A surface crowded with charges is awkward for an antibody. Each charged group is already comfortable in water, so a binder that covers it must offer something in return. The target here, an antibiotic biosynthesis monooxygenase from Alphaproteobacteria, presents such a site: a loop and neighboring helices that mix acids with arginines and exposed backbone.

Target sequence: MTAHIIETVTFRLEDGVSKQRFLETVAASTEFIKNRPGFIARRLSCGEDGTWVEHIEWATLEAAQSAAAALPKTESVRPFLDCINGPSAVLRHSVLAVSA

Starting antibody Fv: VH: EVQLQQSGPELVKPGASVKMSCKASGYTFTSDVMHWVKQKPGQGLEWIGYIDTENGKEKYNEKFKGKATLTSDKSSSTAYMELSSLTSEDSAVYYCAREPMFEYWGQGTLVTVSA VL: DIVMTQSPATLSVTPGDRVSLSCRASQSYLNSHHWYRQKSHESPRLLIKYNEKLQSGIPSRFSGSGSGSDFTLSINSVEPEDVGVYYCQNWKGGQITFGSGTKLEIK

Computed backbone of the complex, before any changes:
Amino acid sequence: MTAHIIETVTFRLEDGVSKQRFLETVAASTEFIKNRPGFIARRLSCGEDGTWVEHIEWATLEAAQSAAAALPKTESVRPFLDCINGPSAVLRHSVLAVSA
Amino acid sequence: EVQLQQSGPELVKPGASVKMSCKASGYTFTSDVMHWVKQKPGQGLEWIGYIDTENGKEKYNEKFKGKATLTSDKSSSTAYMELSSLTSEDSAVYYCAREPMFEYWGQGTLVTVSA
Amino acid sequence: DIVMTQSPATLSVTPGDRVSLSCRASQSYLNSHHWYRQKSHESPRLLIKYNEKLQSGIPSRFSGSGSGSDFTLSINSVEPEDVGVYYCQNWKGGQITFGSGTKLEIK
């Protein structure tokens, strides 16, 4: 049995980007991610301090890595990427141990 | 429809201050960031700064620090800019515009600084 | 600081001409560029966002392209209503930068 992979990304928005504007750009990123091979689920949340958390479940590490490589090349998600403070972004992959 | 309605023209003397307004309608005022832009007669566009209307956080172009002060009032859905210590270099049209990608602009406020 | 230089500064054309307006940044950006037209005595109007996406209501004769430090707005067949000053714009790190402007006029 191949364990699923959890991709977490923590990030801050670029200065001057409103939450509402960012959320408007998320729809295109959702469409991109949903259509990637191996995609299972996505949750996107924001803490009180303005730190955002992406939580994406993938069937395999290869699927997660393939999607990450394709993302910056996809014009429809460029507005989403423009909203993110790149230096603040921290990506981790981990093996799903428990799902309830 | 989204509208940004700015206050009327100002004729002011050197050394004075002026405070202009930008009243927003047609959207949730606190969901956006309000920017301000300067344009001297016959010249290009110059970004002044923004205010996050939800939390009051401001950011300024370094050139305008000490010159411009941005505030907002959630209850009236209005953003304000005050220009201090006016000189003839401050004579311009001043625009408000929402978001860093400016889909909607106010009509502009003309400030004329004249002795 | 990043400077965006537009060329040509003035472009005199005949209706029906195909034209290209250039915007060059002093450094490479990762963020997208946006384009505005300002007619005399009016507020600027957003034409193209995110390098290439036409704003609602903008005619298809307008297109945008480019990446890195070089961006282009093209008008396939200029019409008299296209007269005005065109500005490119970028935003990054909370800072907004406008290009120097290109004035489009009819001969």

Residues are numbered sequentially along each chain, with no antibody numbering scheme. A script chose the mutations, and each mutant was compared with the incumbent, the best design up to then. All structures and binding effects are computed and would need confirming by experiment.

## Mutant 1: three light-chain loops

What light-chain N31→H, Y50→R and G94→Q did to predicted binding was weaken it greatly. Y50 had hydrogen-bonded to target R21 and rested on P79, G94 had bonded backbone to backbone with target D15, and N31 had grazed target E14 and D82. The mutant could not be placed reliably. An arginine near R21 might be repelled, but no single mutation can be blamed.

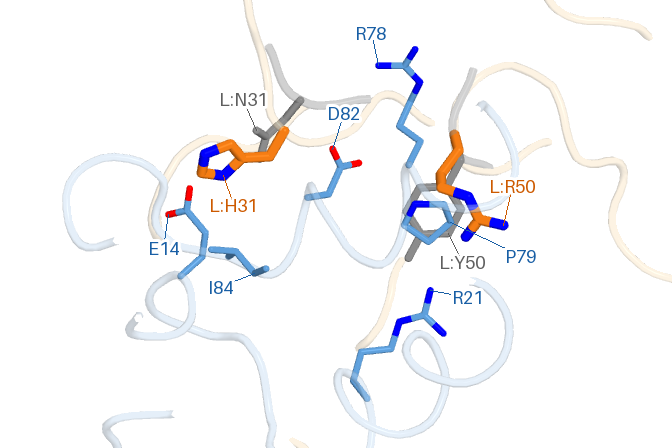
Light-chain Y50→R and N31→H laid onto the earlier pose near target E14, R21, P79 and D82, with old side chains gray, new ones orange and target residues blue. The close-ups each come from a single predicted structure, whose polar contacts are dashed; only those that persist from model to model count as bonds in the text.

## Mutant 2: light-chain 93

Next came light-chain G93→S, and the predicted call was reduced binding. The backbone of this CDR-L3 glycine had hydrogen-bonded to target E14, whereas the serine version had no dependable pose. Glycine can adopt backbone angles that other residues resist, which may matter in this loop.

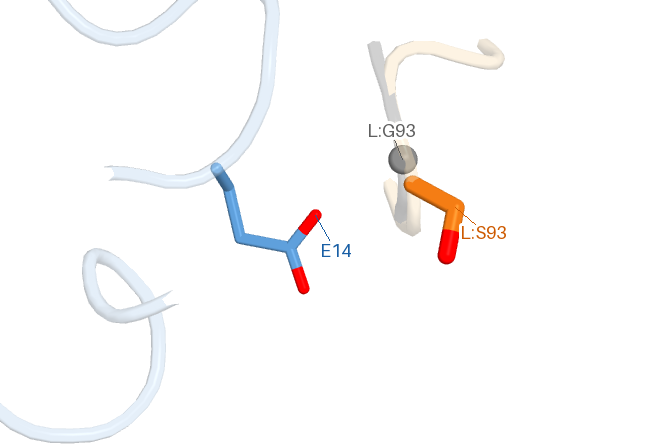
Light-chain G93→S beside target E14.

## Mutant 3: aliphatic replacements

Heavy-chain V33→G and Y50→L with light-chain S32→V seemed to hurt predicted binding badly. V33 and Y50 had lain against target G16, with Y50 hydrogen-bonding to its backbone, while S32 had bonded to target D82. Leucine and valine lack the hydroxyls for such bonds, though the new pose was too uncertain to read.

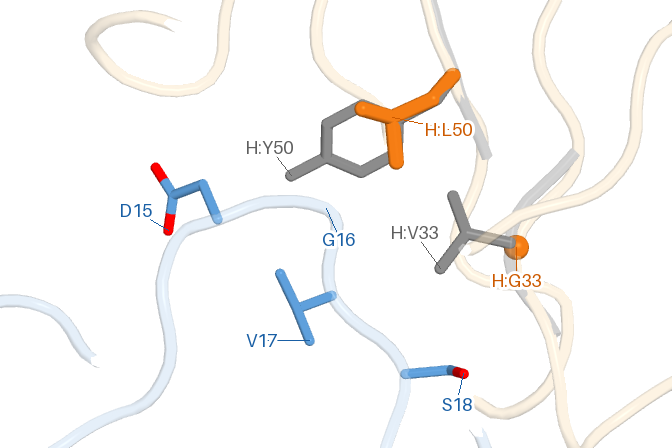
Heavy-chain Y50→L and V33→G laid onto the earlier pose, along target D15 to S18.

## Mutant 4: CDR-H2 and CDR-L1

With heavy-chain K57→R and light-chain L30→G and S32→Q present, the modelled hold loosened sharply. K57 had made no lasting contact and L30 had only brushed target D82, leaving the S32 hydrogen bond to D82 as the clearest thing at stake. Glutamine may be too long for it, but no trustworthy pose emerged.

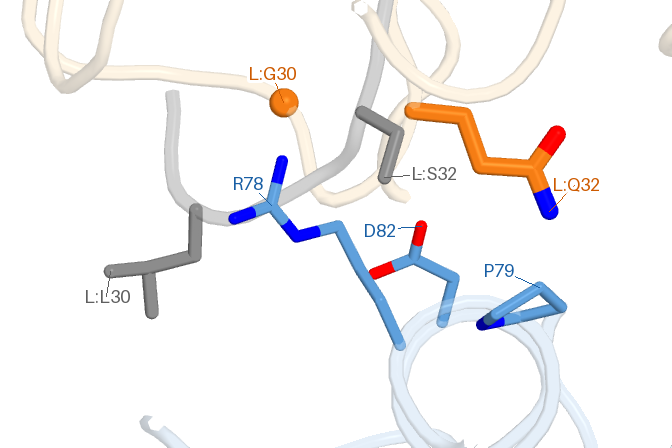
Light-chain S32→Q and L30→G near target R78, P79 and D82.

## Mutant 5: heavy-chain 50

Heavy-chain Y50→N weakened predicted binding greatly and left the pose unresolved. Asparagine can form hydrogen bonds, but it probably lacks the reach and flat surface that tyrosine had brought to target G16.

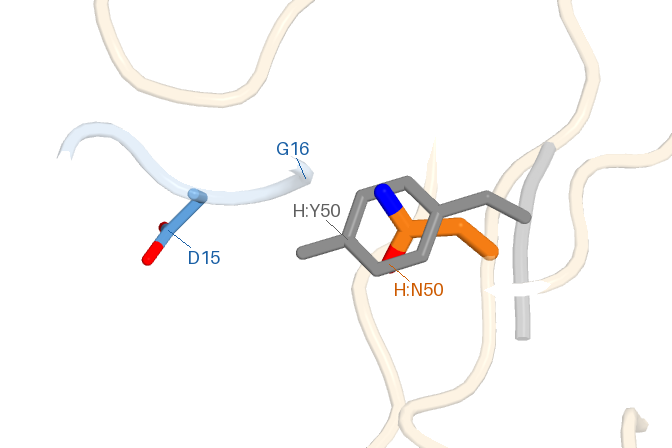
Heavy-chain Y50→N beside target D15 and G16.

## Mutant 6: two tyrosines

For heavy-chain V33→Y and P100→Y, the predicted call was enhanced binding. In CDR-H1, Y33 kept valine's contact with target G16 and extended it to S18. In CDR-H3, proline had just skimmed G16, whereas Y100 settled against target R21. Rings suit both exposed backbone and arginine's flat end, so either could have contributed. The pair entered the incumbent.

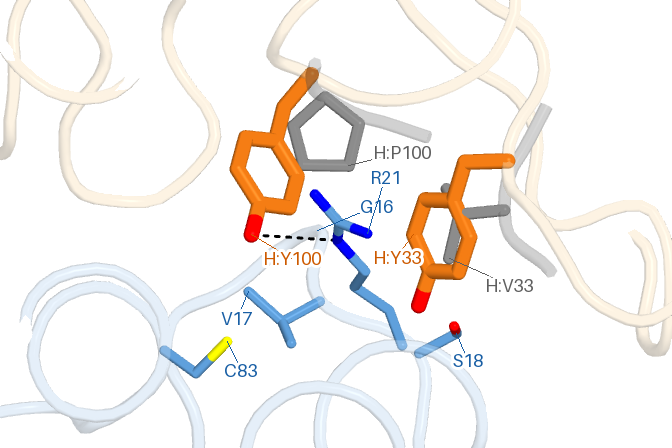
Heavy-chain V33→Y and P100→Y with target G16, V17, S18 and R21.

## Mutant 7: heavy-chain 32

The heavy-chain D32→Y change seemed to help predicted binding. Aspartate had hardly reached target S18, but tyrosine lay against Q20 and E24 on the target helix and hydrogen-bonded to E24. Heavy-chain E99 also engaged S18 more closely, although heavy-chain R98 came near the like-charged target R21. Replacing a nearly idle acid with a ring and hydroxyl plausibly outweighed that cost, and Y32 was kept.

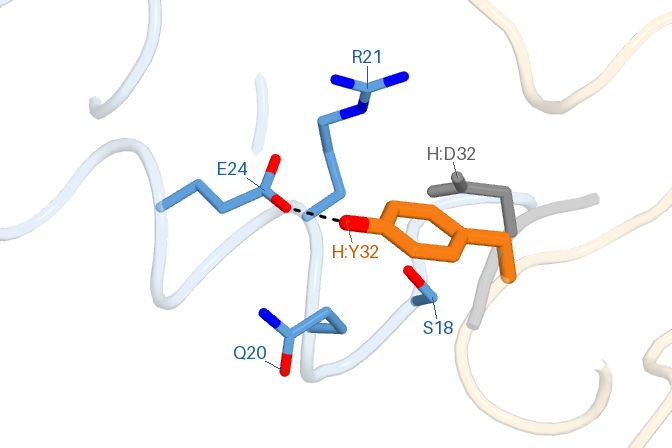
Heavy-chain D32→Y with target S18, Q20, R21 and E24.

## Mutant 8: added charges

With heavy-chain S31→D and light-chain L30→R, the predicted grip held about steady. D31 preserved the backbone bond to target S18 and the contact with Q20. R30 brushed target R78 and D82, which leucine had not steadily reached. Light-chain N31 and W91 lost their packing against D82, and light-chain K92 its salt bridge to target E14, at no evident net cost. The incumbent stayed.

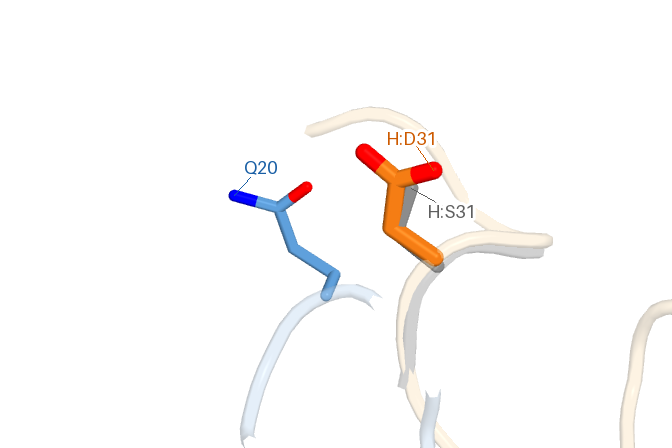
Heavy-chain S31→D beside target Q20.

## Mutant 9: CDR-H1 and CDR-L2

Heavy-chain S31→D with light-chain N51→I left predicted binding essentially as it was. D31 again behaved like serine, as might be expected where the hydrogen bond comes from the backbone. Isoleucine leaned on target R78, which asparagine had only grazed, and light-chain S32 and Y50 also gained contact with it. That brought no clear advantage, and neither mutation was kept.

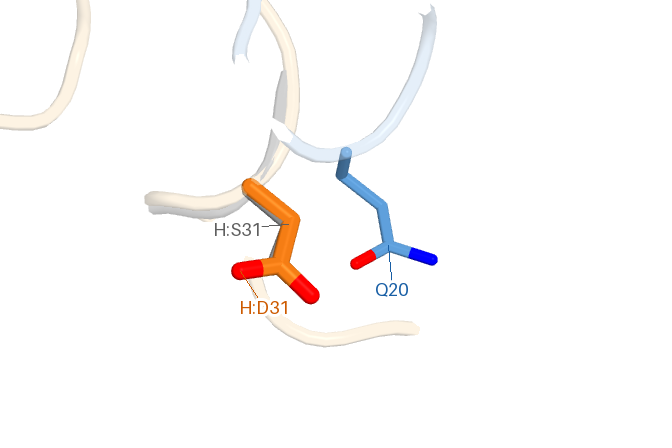
Heavy-chain S31→D next to target Q20.

## Mutant 10: rearranging the acids

Heavy-chain S31→Q and E99→D with light-chain E52→S drew a prediction of enhanced binding. Q31 retained serine's contacts. The shorter acid at 99 gave up hydrogen bonds to target S18 and formed a salt bridge with R21. S52 removed a negative charge that had sat close to target E75. Both charge changes make chemical sense, though their shares cannot be separated. This became the incumbent.

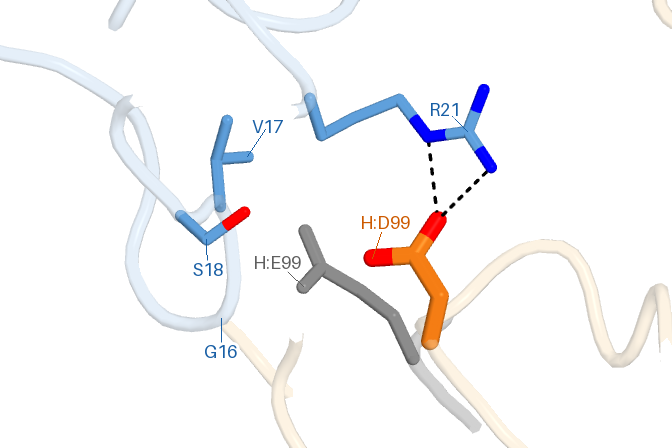
Heavy-chain E99→D with target G16, V17, S18 and R21.

## Mutant 11: changing sizes

Heavy-chain Y33→W and D99→E with light-chain S52→G seemed to hurt greatly in the prediction. Tryptophan still met target G16 and S18 but lost V17, and glycine gave up a faint contact with target E75. Glutamate traded the R21 salt bridge for a hydrogen bond to S18, while heavy-chain Y32 slipped off R21. The acid's length may matter, but it did not change alone.

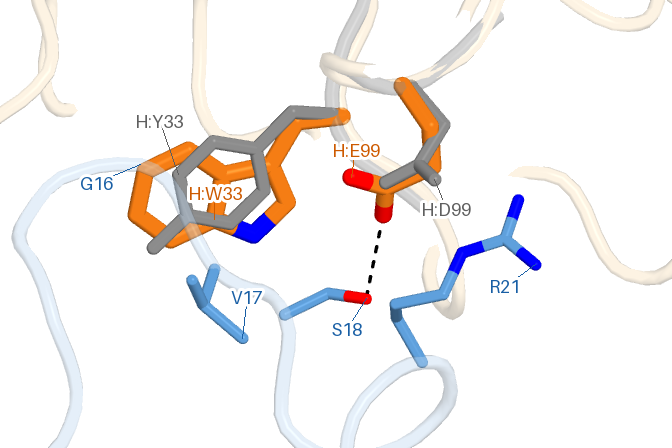
Heavy-chain Y33→W and D99→E with target G16, V17, S18 and R21.

## Mutant 12: the third loops

Once heavy-chain D99→Q and light-chain G93→H were present, the computed hold loosened sharply. Neutral glutamine bonded to target S18 but could not form a salt bridge with R21, and heavy-chain Y32 again lost R21. H93 made a backbone bond to target E14, which glycine by then only grazed, yet this did not rescue the mutant.

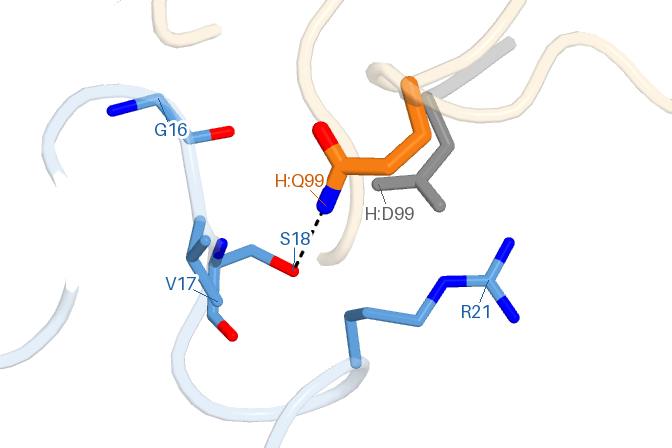
Heavy-chain D99→Q with target G16, V17, S18 and R21.

## Mutant 13: threonine in CDR-H2

What heavy-chain Y50→T did to predicted binding was weaken it severely. Threonine made no lasting target contact, so both the packing and the hydrogen bond at target G16 vanished, and heavy-chain Y32 lost touch with target R21. A hydroxyl apparently needs the ring to carry it far enough.

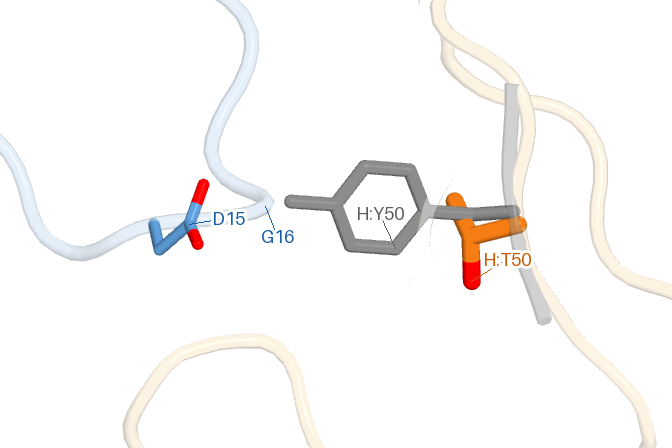
Heavy-chain Y50→T near target D15 and G16.

## Mutant 14: valine and aspartate

For heavy-chain Y50→V with light-chain S32→D, the predicted call was greatly reduced binding, with no reliable pose. Valine removed the ring that had met target G16. Aspartate put an acid where serine had hydrogen-bonded to target D82, inviting repulsion. Either could account for the loss.

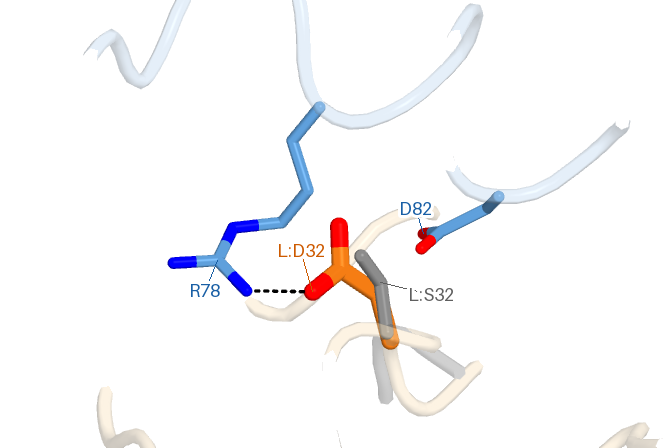
Light-chain S32→D near target R78 and D82.

## Mutant 15: three separate loops

Heavy-chain Y33→F and E103→N with light-chain G94→L seemed to hurt predicted binding badly. Phenylalanine kept tyrosine's contacts, but N103 gave up a salt bridge to target R21. L94 pressed against target D15 in place of glycine's backbone bond. Heavy-chain Y50 also came against D15, while heavy-chain K59 lost its salt bridge there. Covering an acid while removing its partners is a likely penalty.

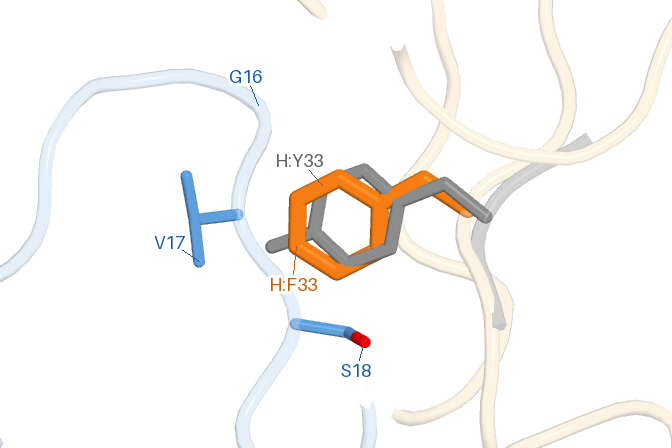
Heavy-chain Y33→F along target G16, V17 and S18.

## Mutant 16: amide and hydroxyl

With heavy-chain D99→N and light-chain G93→S, the modelled grip loosened greatly. Asparagine still touched target R21, but its salt bridge disappeared, as did that of heavy-chain E103. New hydrogen bonds to R21 from heavy-chain Y100 and light-chain Y50 did not compensate, nor did relief from heavy-chain R98. Light-chain N31 also lost its bond to the target D82 backbone. S93 grazed the target much as glycine had, but it had been unfavorable alone, so blame remained uncertain.

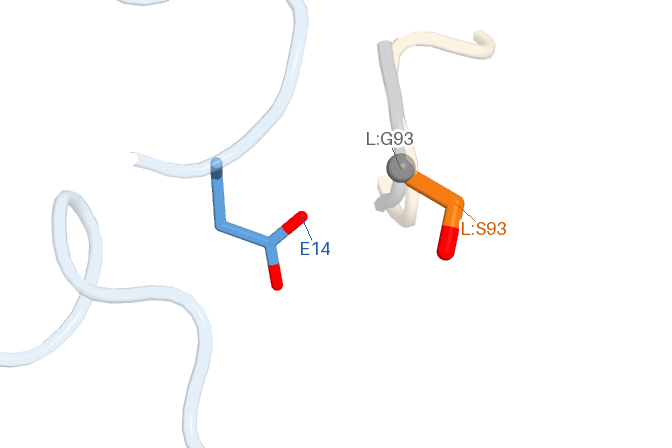
Light-chain G93→S next to target E14.

## Mutant 17: glutamate and tyrosine

Heavy-chain M101→E with light-chain K92→Y weakened predicted binding. E101 turned a faint contact with target R21 into a salt bridge, but heavy-chain E103 lost its own, suggesting a mere exchange of partners. Y92 scarcely reached target E14, forfeiting lysine's salt bridge. Light-chain Y50 gained contact with target R78 and D82, while light-chain N31 lost its bond to the D82 backbone.

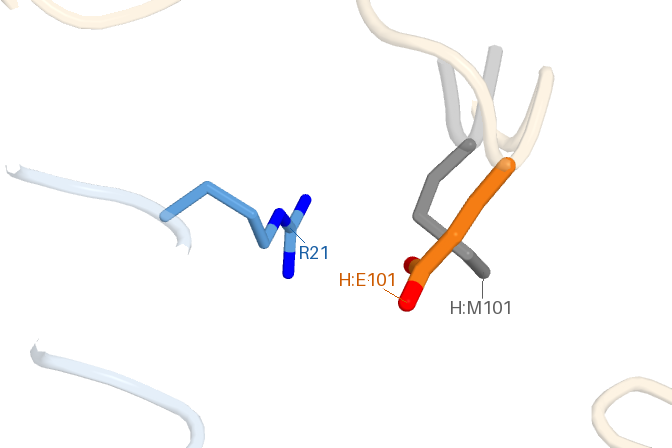
Heavy-chain M101→E beside target R21.

## Mutant 18: moving the rings

For heavy-chain Q31→Y, Y33→L and Y50→I, the predicted call was much reduced binding. Y31 simply maintained the contacts with target S18 and Q20. Leucine lost target V17, isoleucine lost G16 entirely, and heavy-chain Y32 came away from Q20. The result fitted the earlier replacements of heavy-chain Y50, although that mutation was not isolated here.

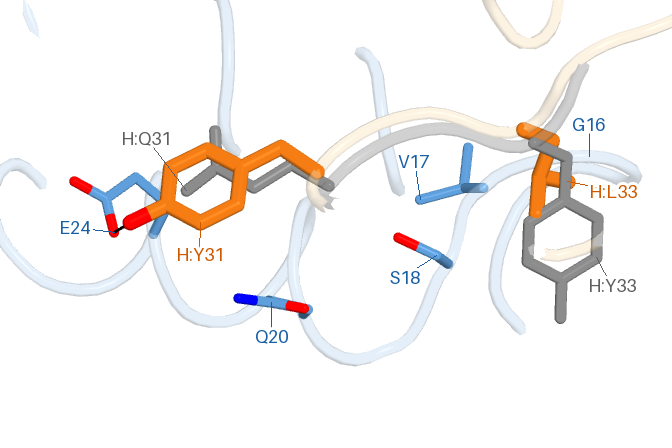
Heavy-chain Q31→Y and Y33→L, with the old binder laid onto the new pose, near target G16, V17, S18, Q20 and E24.

## What the predictions favor

The best design was mutant 10, carrying heavy-chain S31→Q, D32→Y, V33→Y, E99→D and P100→Y, plus light-chain E52→S. It was predicted to bind far better than the start, with a confidently modelled interface.

Final sequence: VH: EVQLQQSGPELVKPGASVKMSCKASGYTFTQYYMHWVKQKPGQGLEWIGYIDTENGKEKYNEKFKGKATLTSDKSSSTAYMELSSLTSEDSAVYYCARDYMFEYWGQGTLVTVSA VL: DIVMTQSPATLSVTPGDRVSLSCRASQSYLNSHHWYRQKSHESPRLLIKYNSKLQSGIPSRFSGSGSGSDFTLSINSVEPEDVGVYYCQNWKGGQITFGSGTKLEIK

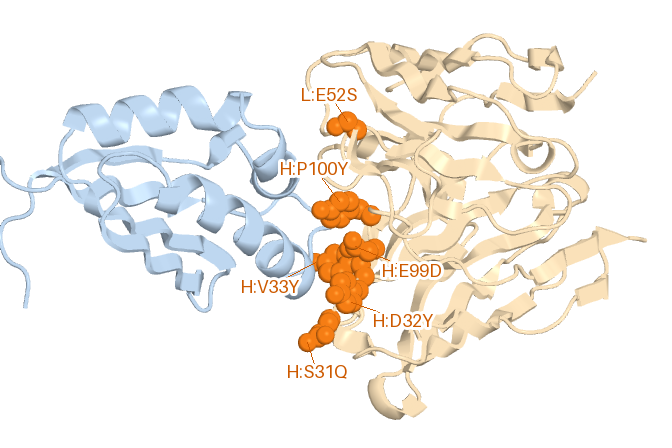
The final complex, with the target pale blue, the binder pale orange and side chains that differ from the start as orange spheres.

The predictions favor tyrosines along the target's loop and adjoining helix. Single mutations give the firmest evidence, supporting heavy-chain Y50 at target G16 and heavy-chain Y32 at Q20 and E24. Heavy-chain Y33, over G16 to S18, and Y100, against V17 and R21, earned their places as a pair. Heavy-chain 31 bonds through its backbone and appears more tolerant.

They also favor matched charges: heavy-chain D99 and E103 at target R21, heavy-chain K59 at D15, light-chain K92 at E14, and neutral serine at light-chain 52 near E75. That evidence comes from combined mutations or retained contacts. The same caution applies to the small, polar light-chain N31 and S32 at target D82, and to light-chain W91 and Y50, which cover E14, V17, D82 and P79 between them.

The changes to avoid, on these predictions, are smaller side chains at heavy-chain 50, longer or neutral ones at heavy-chain 99, loss of the light-chain S32 hydroxyl, and replacements for light-chain G93 and G94 beside the target's acidic loop.